# Antibody Fv variants against a WYL domain-containing protein

The target was a WYL domain-containing protein from Tissierellia bacterium.

Target sequence: MKVVAKPIEVLAVFSTDGNIRPYRFRVESQNHMQMIRVDRVICVEEERVAGIHAIHFDCRSRINDQEVMYQLRYQTHDCRWILFKI

Starting Fv, each chain numbered sequentially: VH: QVQLVQSGAEVKKPGSSVKVSCKASGGLLRYHALGWVRQAPGQGLEWVGSVDWNTLKTNYARKFQGRVTITADKSSNIAYMELTSLRFEDTAVYYCARISLVDDMTLGRTYIADMRVWGQGTTVTVSS VL: QSALTQPPSASGSPGQSVTISCTGTYNDIGRLDSVSWYQQHAGKVPKLMIFEVSWRPSGVPDRFSGSKSGNTASLTVSGLQAEDEADYYCSSVDYDTGNLVFGGGTKLTVL

This is the structural model for those sequences.
Amino acid sequence: MKVVAKPIEVLAVFSTDGNIRPYRFRVESQNHMQMIRVDRVICVEEERVAGIHAIHFDCRSRINDQEVMYQLRYQTHDCRWILFKI
Amino acid sequence: QVQLVQSGAEVKKPGSSVKVSCKASGGLLRYHALGWVRQAPGQGLEWVGSVDWNTLKTNYARKFQGRVTITADKSSNIAYMELTSLRFEDTAVYYCARISLVDDMTLGRTYIADMRVWGQGTTVTVSS
Amino acid sequence: QSALTQPPSASGSPGQSVTISCTGTYNDIGRLDSVSWYQQHAGKVPKLMIFEVSWRPSGVPDRFSGSKSGNTASLTVSGLQAEDEADYYCSSVDYDTGNLVFGGGTKLTVL
Repeated sequence: MKVVAKPIEVLAVFSTDGNIRPYRFRVESQNHMQMIRVDRVICVEEERVAGIHAIHFDCRSRINDQEVMYQLRYQTHDCRWILFKI
Repeated sequence: QVQLVQSGAEVKKPGSSVKVSCKASGGLLRYHALGWVRQAPGQGLEWVGSVDWNTLKTNYARKFQGRVTITADKSSNIAYMELTSLRFEDTAVYYCARISLVDDMTLGRTYIADMRVWGQGTTVTVSS
Repeated sequence: QSALTQPPSASGSPGQSVTISCTGTYNDIGRLDSVSWYQQHAGKVPKLMIFEVSWRPSGVPDRFSGSKSGNTASLTVSGLQAEDEADYYCSSVDYDTGNLVFGGGTKLTVL
């Protein structure tokens, strides 16, 4: 996977048990915003990197007829989502 | 990152019980299950069962149903596996492992999958 | 005992490729993409090498690859090295029970 660290817009559910589930996100690709559905969340990790607390979501989606693995990060203090690796 | 530290070796008599602990530190368990796998001397890996850390629901391999109890204490981040009515063939190394919970939107199903983090193992010896 | 069938042993010379098979049923291999492979050196804890049939955790060399066809999963170790000598276990999820199942293990020898 390659580090891209792009800020993204995410549609997510915050469950009553405190779990977070990303469902869809938009990412800039060329001159358009591309909508990507999160097909599978494979692993979730809580991390503190360089003083930033974030939740890392290892995900898989079918994009352009190919299975793609990527990582989303939710920075809990700023409420910001990052497409970190693809 | 996440570390799993298990309780020390146990020597038990046939017919008794053993309770092995597994303490997690350095990471999030809420999105995972904690599972138990054993390995008898010179043998392969054998699934025992798991507990979903979020729901506390358990799932036991048929072979151990009725003899095993897996529990979790969220406040201490410790899981336990208790095996009762011990037999000589229960002699093994017992591993705990943190298991990924895969959330598959296409199937509408969550299931346990891979064990990325393992404890160091606890040797349980059943002898008279 | 084990629900998944692996050959008990496999061998190859340094630099060669070796493929280890893992055969089950539709219900435990064919239906879901949940196959994992574990490496275990003598006296050590198992280590995850492959998950989700074909994906490698960070730090696992790309000479380890996984695949699946029907009810048979495969682990291929290319560019065989002495350190690859170990026991290898496949595992998957049984769709009906939600329990993991393991293969019986394969002892890989580097000649």

All structures and outcomes here were computed, and no affinity was measured.

## The heavy-chain CDR-H3 and CDR-H1 loops

The first variant carried heavy M105Q. In CDR-H3, Met105 had packed against target Tyr23, Arg37 and Asp39, pairing its backbone with that of Asp39. The prediction for M105Q was that binding went up, and this variant became the template for further edits. Gln105 kept the backbone pairing and the Tyr23 contact, and added a hydrogen bond to the backbone of target Pro22. An amide probably suited this exposed polar backbone better than methionine did.

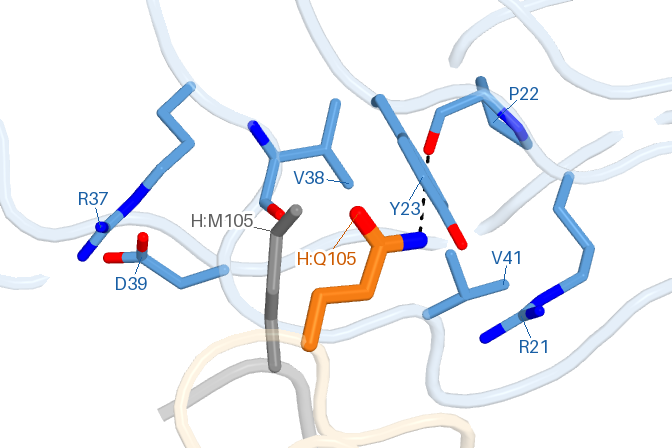
Heavy M105Q, with the old side chain in gray, the new one in orange, and target residues including Pro22, Tyr23 and Asp39 in blue. Only one of the repeated predictions is pictured each time, with dashes for its possible hydrogen bonds; the description keeps to bonds found in a majority of the models.

In heavy R30Q/S100N, Arg30 of CDR-H1 had hydrogen-bonded to the backbone of target Gly18, while Ser100 of CDR-H3 had only grazed target Ile42 and Cys43. Predicted affinity was maintained, and the template stood. Gln30 hydrogen-bonded to target Asn19, and Asn100 rested against Cys43. The new contacts may simply have offset the lost one.

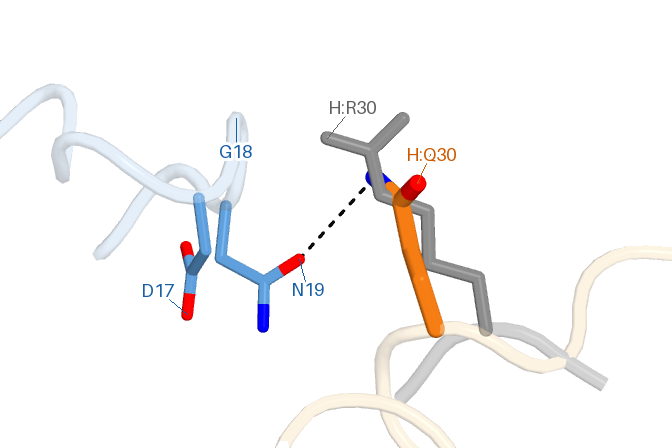
Heavy R30Q beside target Asp17, Gly18 and Asn19.

Heavy T106V/Y111F removed two hydroxyls from CDR-H3. Thr106 had lain at the edge of target Arg37 and Asp39, and Tyr111 had hydrogen-bonded to target Arg40. The pair was computed to be favorable and entered the template. Val106 packed against Asp39, while Phe111 and heavy Val102 both packed against Arg40. Nonpolar cover for these charged side chains may have helped, although neither edit was tested alone.

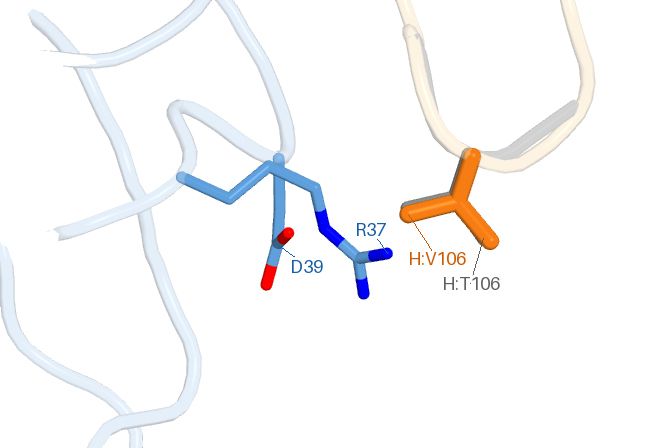
Heavy T106V beside target Arg37 and Asp39.

Heavy R30L/S100N/Q105F replaced Arg30, which now reached target Gly18 and Glu46, the lightly engaged Ser100, and Gln105 with its bond to target Pro22. Modelled binding went down. Leu30 touched Gly18, Asn100 touched Cys43, and Phe105 spread across target Arg21, Tyr23, Val38, Asp39 and Val41. The broader packing apparently did not repay the lost hydrogen bonds and the Glu46 salt bridge.

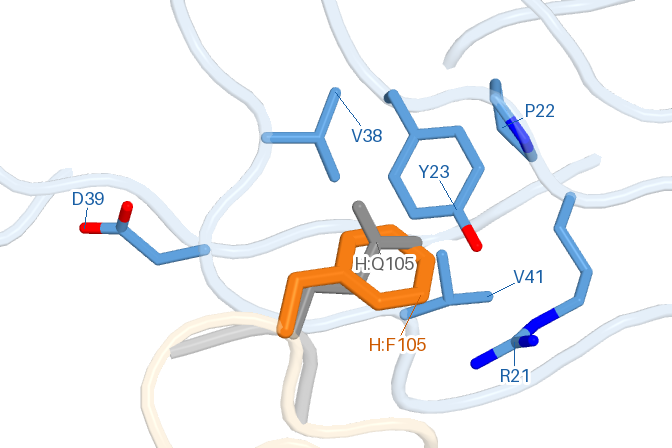
Heavy Q105F among target Arg21, Pro22, Tyr23 and Val38 to Val41.

Heavy D103F/Q105L/F111Y altered Asp103, whose backbone paired with target Val41, along with Gln105 by target Pro22 and Phe111 on target Arg40. Predicted affinity decreased sharply. Phe103 lay against target Arg21 and Tyr23, Leu105 lost the Pro22 bond, and Tyr111 traded packing for a hydrogen bond to Arg40. Both backbone pairings survived, which suggested that the cost lay in the side chains, two of which undid earlier edits.

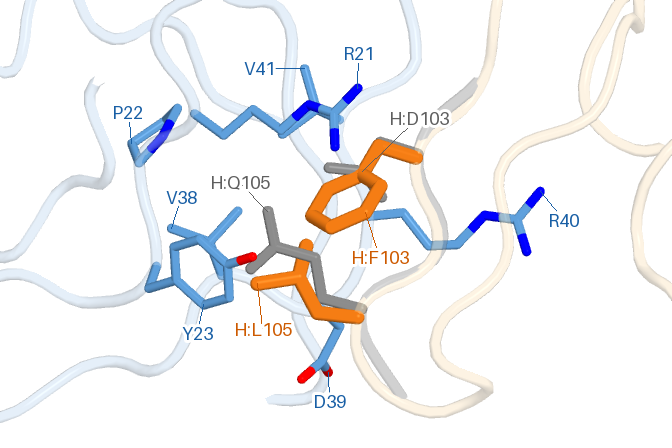
Heavy Q105L and D103F near target Arg21, Pro22, Tyr23, Asp39 and Val41.

The next variant combined heavy R30Q/D103V with light D33G in CDR-L1. Arg30 had contacted target Gly18 and Glu46, while Asp103 and light Asp33 had bonded through their backbones to target Val41 and Arg40, respectively. The combination was predicted to be favorable and became the template. Gln30 bonded to target Asn19, Val103 kept the Val41 pairing and packed against target Arg21, and light Gly33 made little contact. Heavy Gln105 gained hydrogen bonds to Arg21 and the target Val38 backbone. Valine favors extended backbones and may have steadied the loop, but the credit could not be divided.

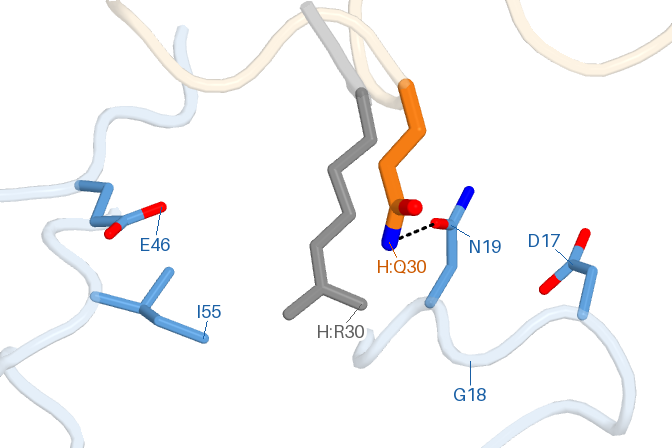
Heavy R30Q near target Gly18, Asn19 and Glu46.

## CDR-H2 and the light-chain loops

Heavy N54K/L101I was paired with light R31D. Asn54 of CDR-H2 had hydrogen-bonded to target Asp17, Leu101 of CDR-H3 had brushed target Val41 and Ile42, and light Arg31 of CDR-L1 had no consistent partner. The computed call was weaker binding. Lys54 bonded to the Asp17 backbone and target Asn19, while heavy Gln30 and Tyr31 lost their Asn19 contacts, perhaps displaced by the longer side chain. The other two positions gained no contacts.

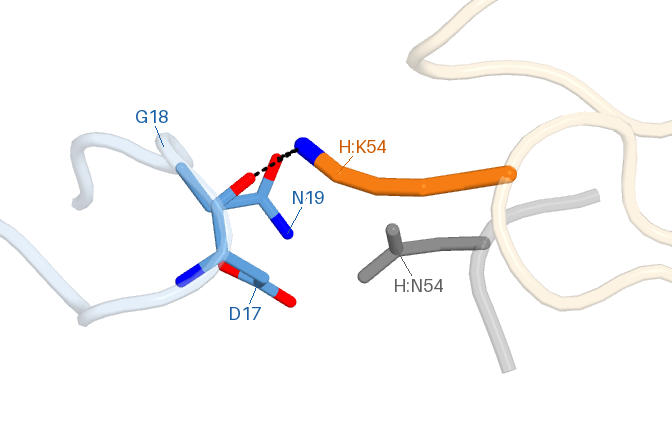
Heavy N54K beside target Asp17, Gly18 and Asn19.

Light E52Y changed a CDR-L2 glutamate that had formed salt bridges with target Arg40 and Arg60 and packed against target Ile42. The variant's predicted affinity decreased. Tyr52 hydrogen-bonded to both arginines and still touched Ile42, but heavy Arg116 lost its salt bridge to target Asp58. A neutral hydroxyl was probably a poor substitute for a carboxylate between two positive charges.

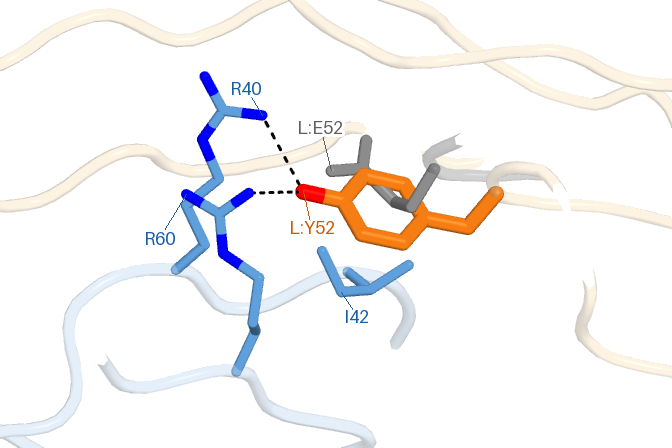
Light E52Y with target Arg40, Ile42 and Arg60.

Heavy T58S trimmed a methyl group from a CDR-H2 residue that had no lasting contact with the target. It had no appreciable modelled effect and was not retained. Ser58 likewise stayed clear of the interface.

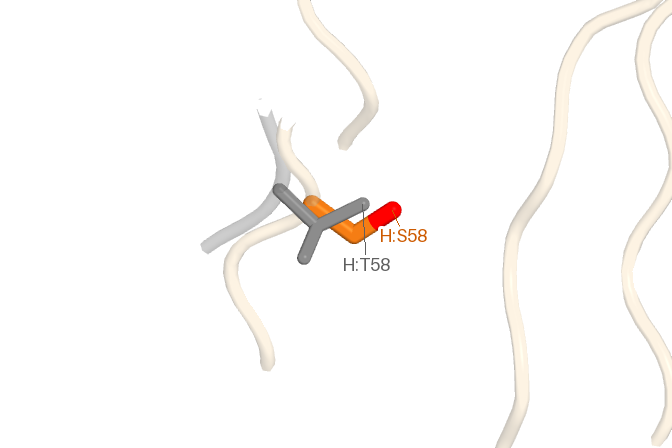
Heavy T58S, with no target residue near enough to draw.

Heavy L101V/F111P with light E52D changed Leu101 near target Val41 and Ile42, Phe111 on target Arg40, and the glutamate bridging target Arg40 and Arg60. Predicted binding fell steeply. The complex could not be modelled with confidence, so no new contacts could be assigned. Proline may have distorted CDR-H3, and aspartate has less reach than glutamate, but both explanations were conjecture.

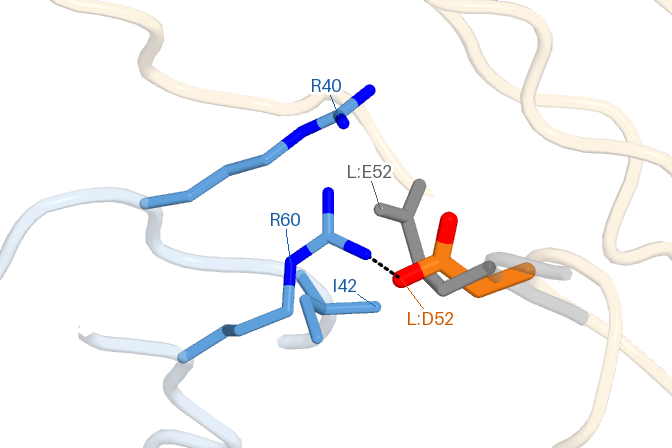
Light E52D near target Arg40, Ile42 and Arg60.

Light R31D was then tested alone, reversing the charge of a residue without a steady target partner. It was computed to be unfavorable. Asp31 made no steady contact either, so the contacts did not explain the loss. This edit could nevertheless have accounted for the decline seen when it accompanied heavy N54K/L101I.

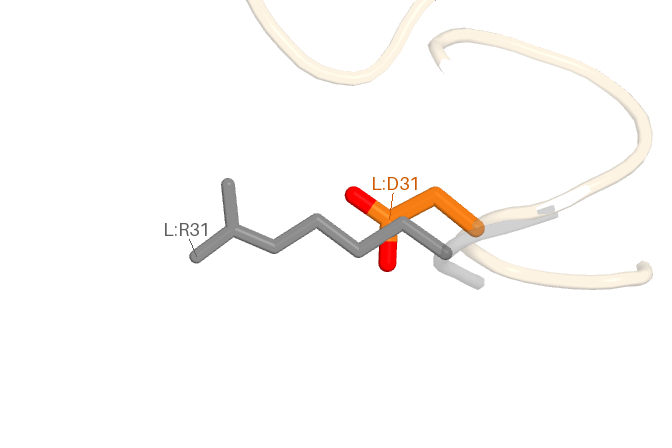
Light R31D, with no target residue within drawing range.

In heavy L28R/D104S with light E52D, Leu28 of CDR-H1 had packed against target Glu45 and Glu46. Asp104 of CDR-H3 had formed a salt bridge with target Arg40, and light Glu52 with both Arg40 and Arg60. The prediction was for much weaker binding. Arg28 paired with Glu46 and light Asp52 kept both bridges, but Ser104 hardly reached Arg40, and heavy Gln105 lost its bonds to target Arg21 and Pro22. Removing the Asp104 charge may have loosened CDR-H3, although the other edits could have contributed.

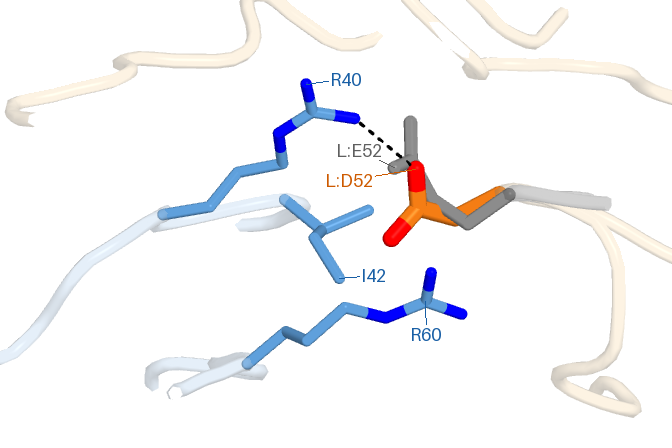
Light E52D alongside target Arg40, Ile42 and Arg60.

## Contacts along the target strand from Asp39 to Glu46

Heavy R98Y/L101I replaced CDR-H3 Arg98, which had formed a salt bridge with target Glu45, and Leu101, on the fringe of target Val41 and Ile42. Expected affinity was essentially unchanged, and the template was kept. Tyr98 packed against Glu45 and hydrogen-bonded to it, while Ile101 remained peripheral. This salt bridge therefore appeared replaceable.

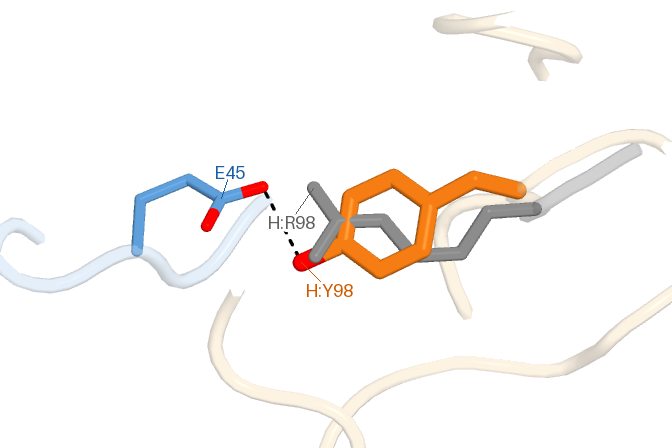
Heavy R98Y beside target Glu45.

Heavy L101D/Q105R with light E52Q altered the peripheral Leu101, Gln105 with its bonds to target Arg21, Pro22 and Val38, and the glutamate between target Arg40 and Arg60. The set was predicted to be unfavorable. Asp101 made little contact, Arg105 kept the Pro22 bond but lost Arg21 and Val38, and light Gln52 hydrogen-bonded only to Arg40. Adding positive charge near one target arginine while removing negative charge near two others was a plausible cause.

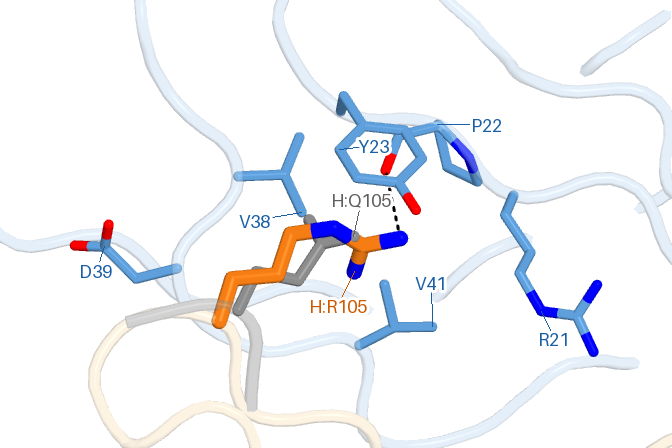
Heavy Q105R near target Arg21, Pro22, Tyr23, Val38 and Asp39.

Heavy L28I/Y31F was combined with light E52F. Leu28 had rested on target Glu45 and Glu46, Tyr31 of CDR-H1 had packed against target Asn19 and Val44 and bonded to the Ile20 backbone, and light Glu52 had bridged target Arg40 and Arg60. Computed binding dropped markedly. Ile28 contacted only Glu46. Phe31 added packing on target Ile20 and Ile55 but lost the hydrogen bond, and light Phe52 packed against target Ile42 and Arg60 without salt bridges. Heavy Gln30 and Asn54 also lost their bonds, so the decline probably reflected polar losses on both chains.

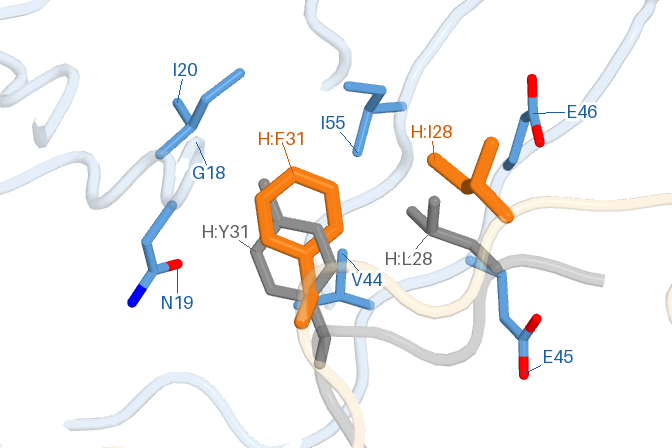
Heavy Y31F and L28I near target Asn19, Ile20, Val44, Glu45, Glu46 and Ile55.

In heavy Q30L/H32Y/F111Y, Gln30 had bonded to target Asn19, His32 of CDR-H1 had bonded to the target Val44 backbone, and Phe111 had covered target Arg40. Predicted affinity decreased. Leu30 scarcely touched the target, Tyr32 kept the Val44 bond and added packing on Val44 and Cys43, and Tyr111 hydrogen-bonded to Arg40. Heavy Arg98 and Arg116 lost their salt bridges. Leu30 and Tyr111 had each appeared in an earlier weaker variant, so Tyr32 was not necessarily responsible.

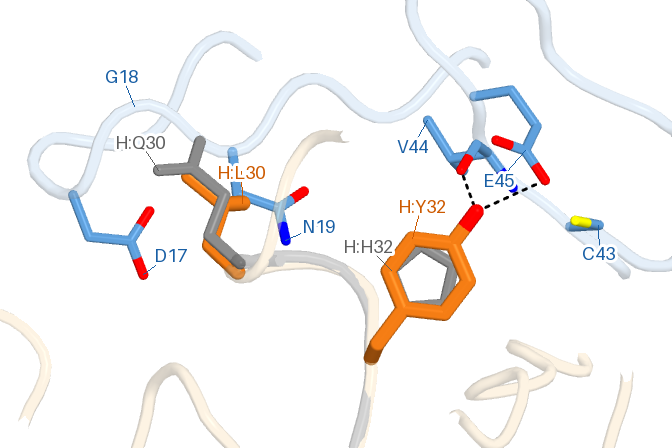
Heavy H32Y and Q30L near target Asp17, Asn19, Cys43 and Val44.

Light S34N enlarged a CDR-L1 residue that had only skimmed target Arg40. It had no clear computed effect and was not adopted. Asn34 remained marginal, and the bridge from heavy Arg116 to target Asp58 disappeared without evident cost, suggesting that it was dispensable.

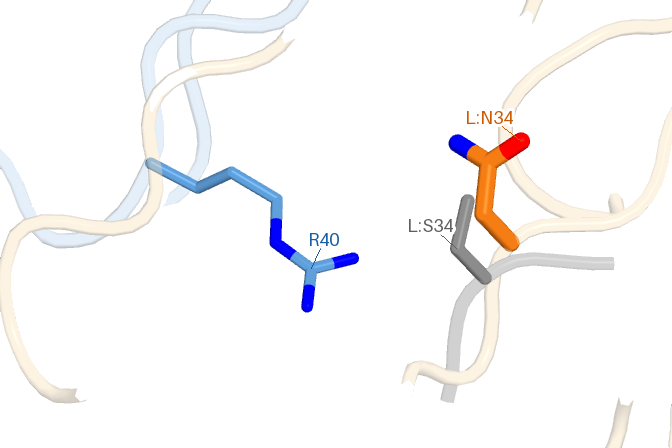
Light S34N beside target Arg40.

## The resulting complex and the target's preferences

The best design carried heavy R30Q/D103V/M105Q/T106V/Y111F and light D33G. Its interface was modelled with confidence, and its predicted binding was far better than that of the starting Fv.

Final sequence: VH: QVQLVQSGAEVKKPGSSVKVSCKASGGLLQYHALGWVRQAPGQGLEWVGSVDWNTLKTNYARKFQGRVTITADKSSNIAYMELTSLRFEDTAVYYCARISLVVDQVLGRTFIADMRVWGQGTTVTVSS VL: QSALTQPPSASGSPGQSVTISCTGTYNDIGRLGSVSWYQQHAGKVPKLMIFEVSWRPSGVPDRFSGSKSGNTASLTVSGLQAEDEADYYCSSVDYDTGNLVFGGGTKLTVL

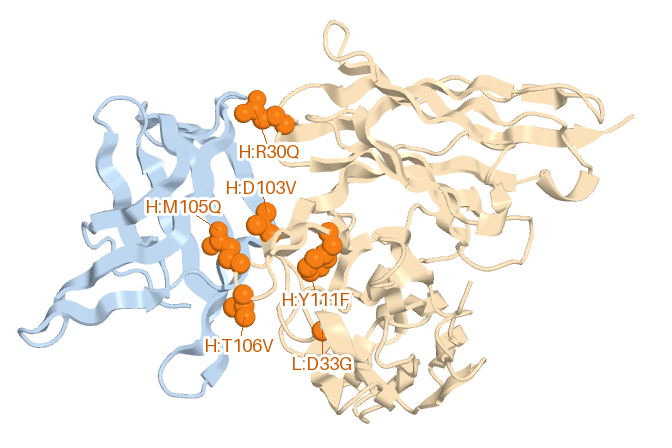
The whole final complex, with the target in pale blue, the binder in pale orange and side chains that differ from the start as orange spheres.

The predictions favored a CDR-H3 that paired its backbone with target Asp39 and Val41 through heavy positions 105 and 103. Glutamine at 105, able to bond to the surrounding polar groups, was the only improvement shown in isolation. Valines at heavy 103 and 106 and phenylalanine at heavy 111 were favored as parts of combinations.

Target Arg40 and Arg60 appeared to call for acidic partners, with heavy Asp104 on Arg40 and light Glu52 on both. Every variant that replaced Glu52 was predicted to be weaker, even with aspartate, although only tyrosine was tested alone. Nearby, heavy Val102 and light Phe51 and Trp55 supplied nonpolar cover for target Ile42 and Met69. Around target Asp17 to Ile20, the predictions favored retaining the hydrogen bonds of heavy Gln30, Tyr31 and Asn54, whereas heavy 58 and 98 and light 34 tolerated the changes tried.

The predictions argued against an acidic residue at light 31 and, less directly, against leucine at heavy 30, tyrosine or proline at heavy 111, and hydrophobic or basic side chains at heavy 105. Added packing generally did not compensate for giving up several polar contacts.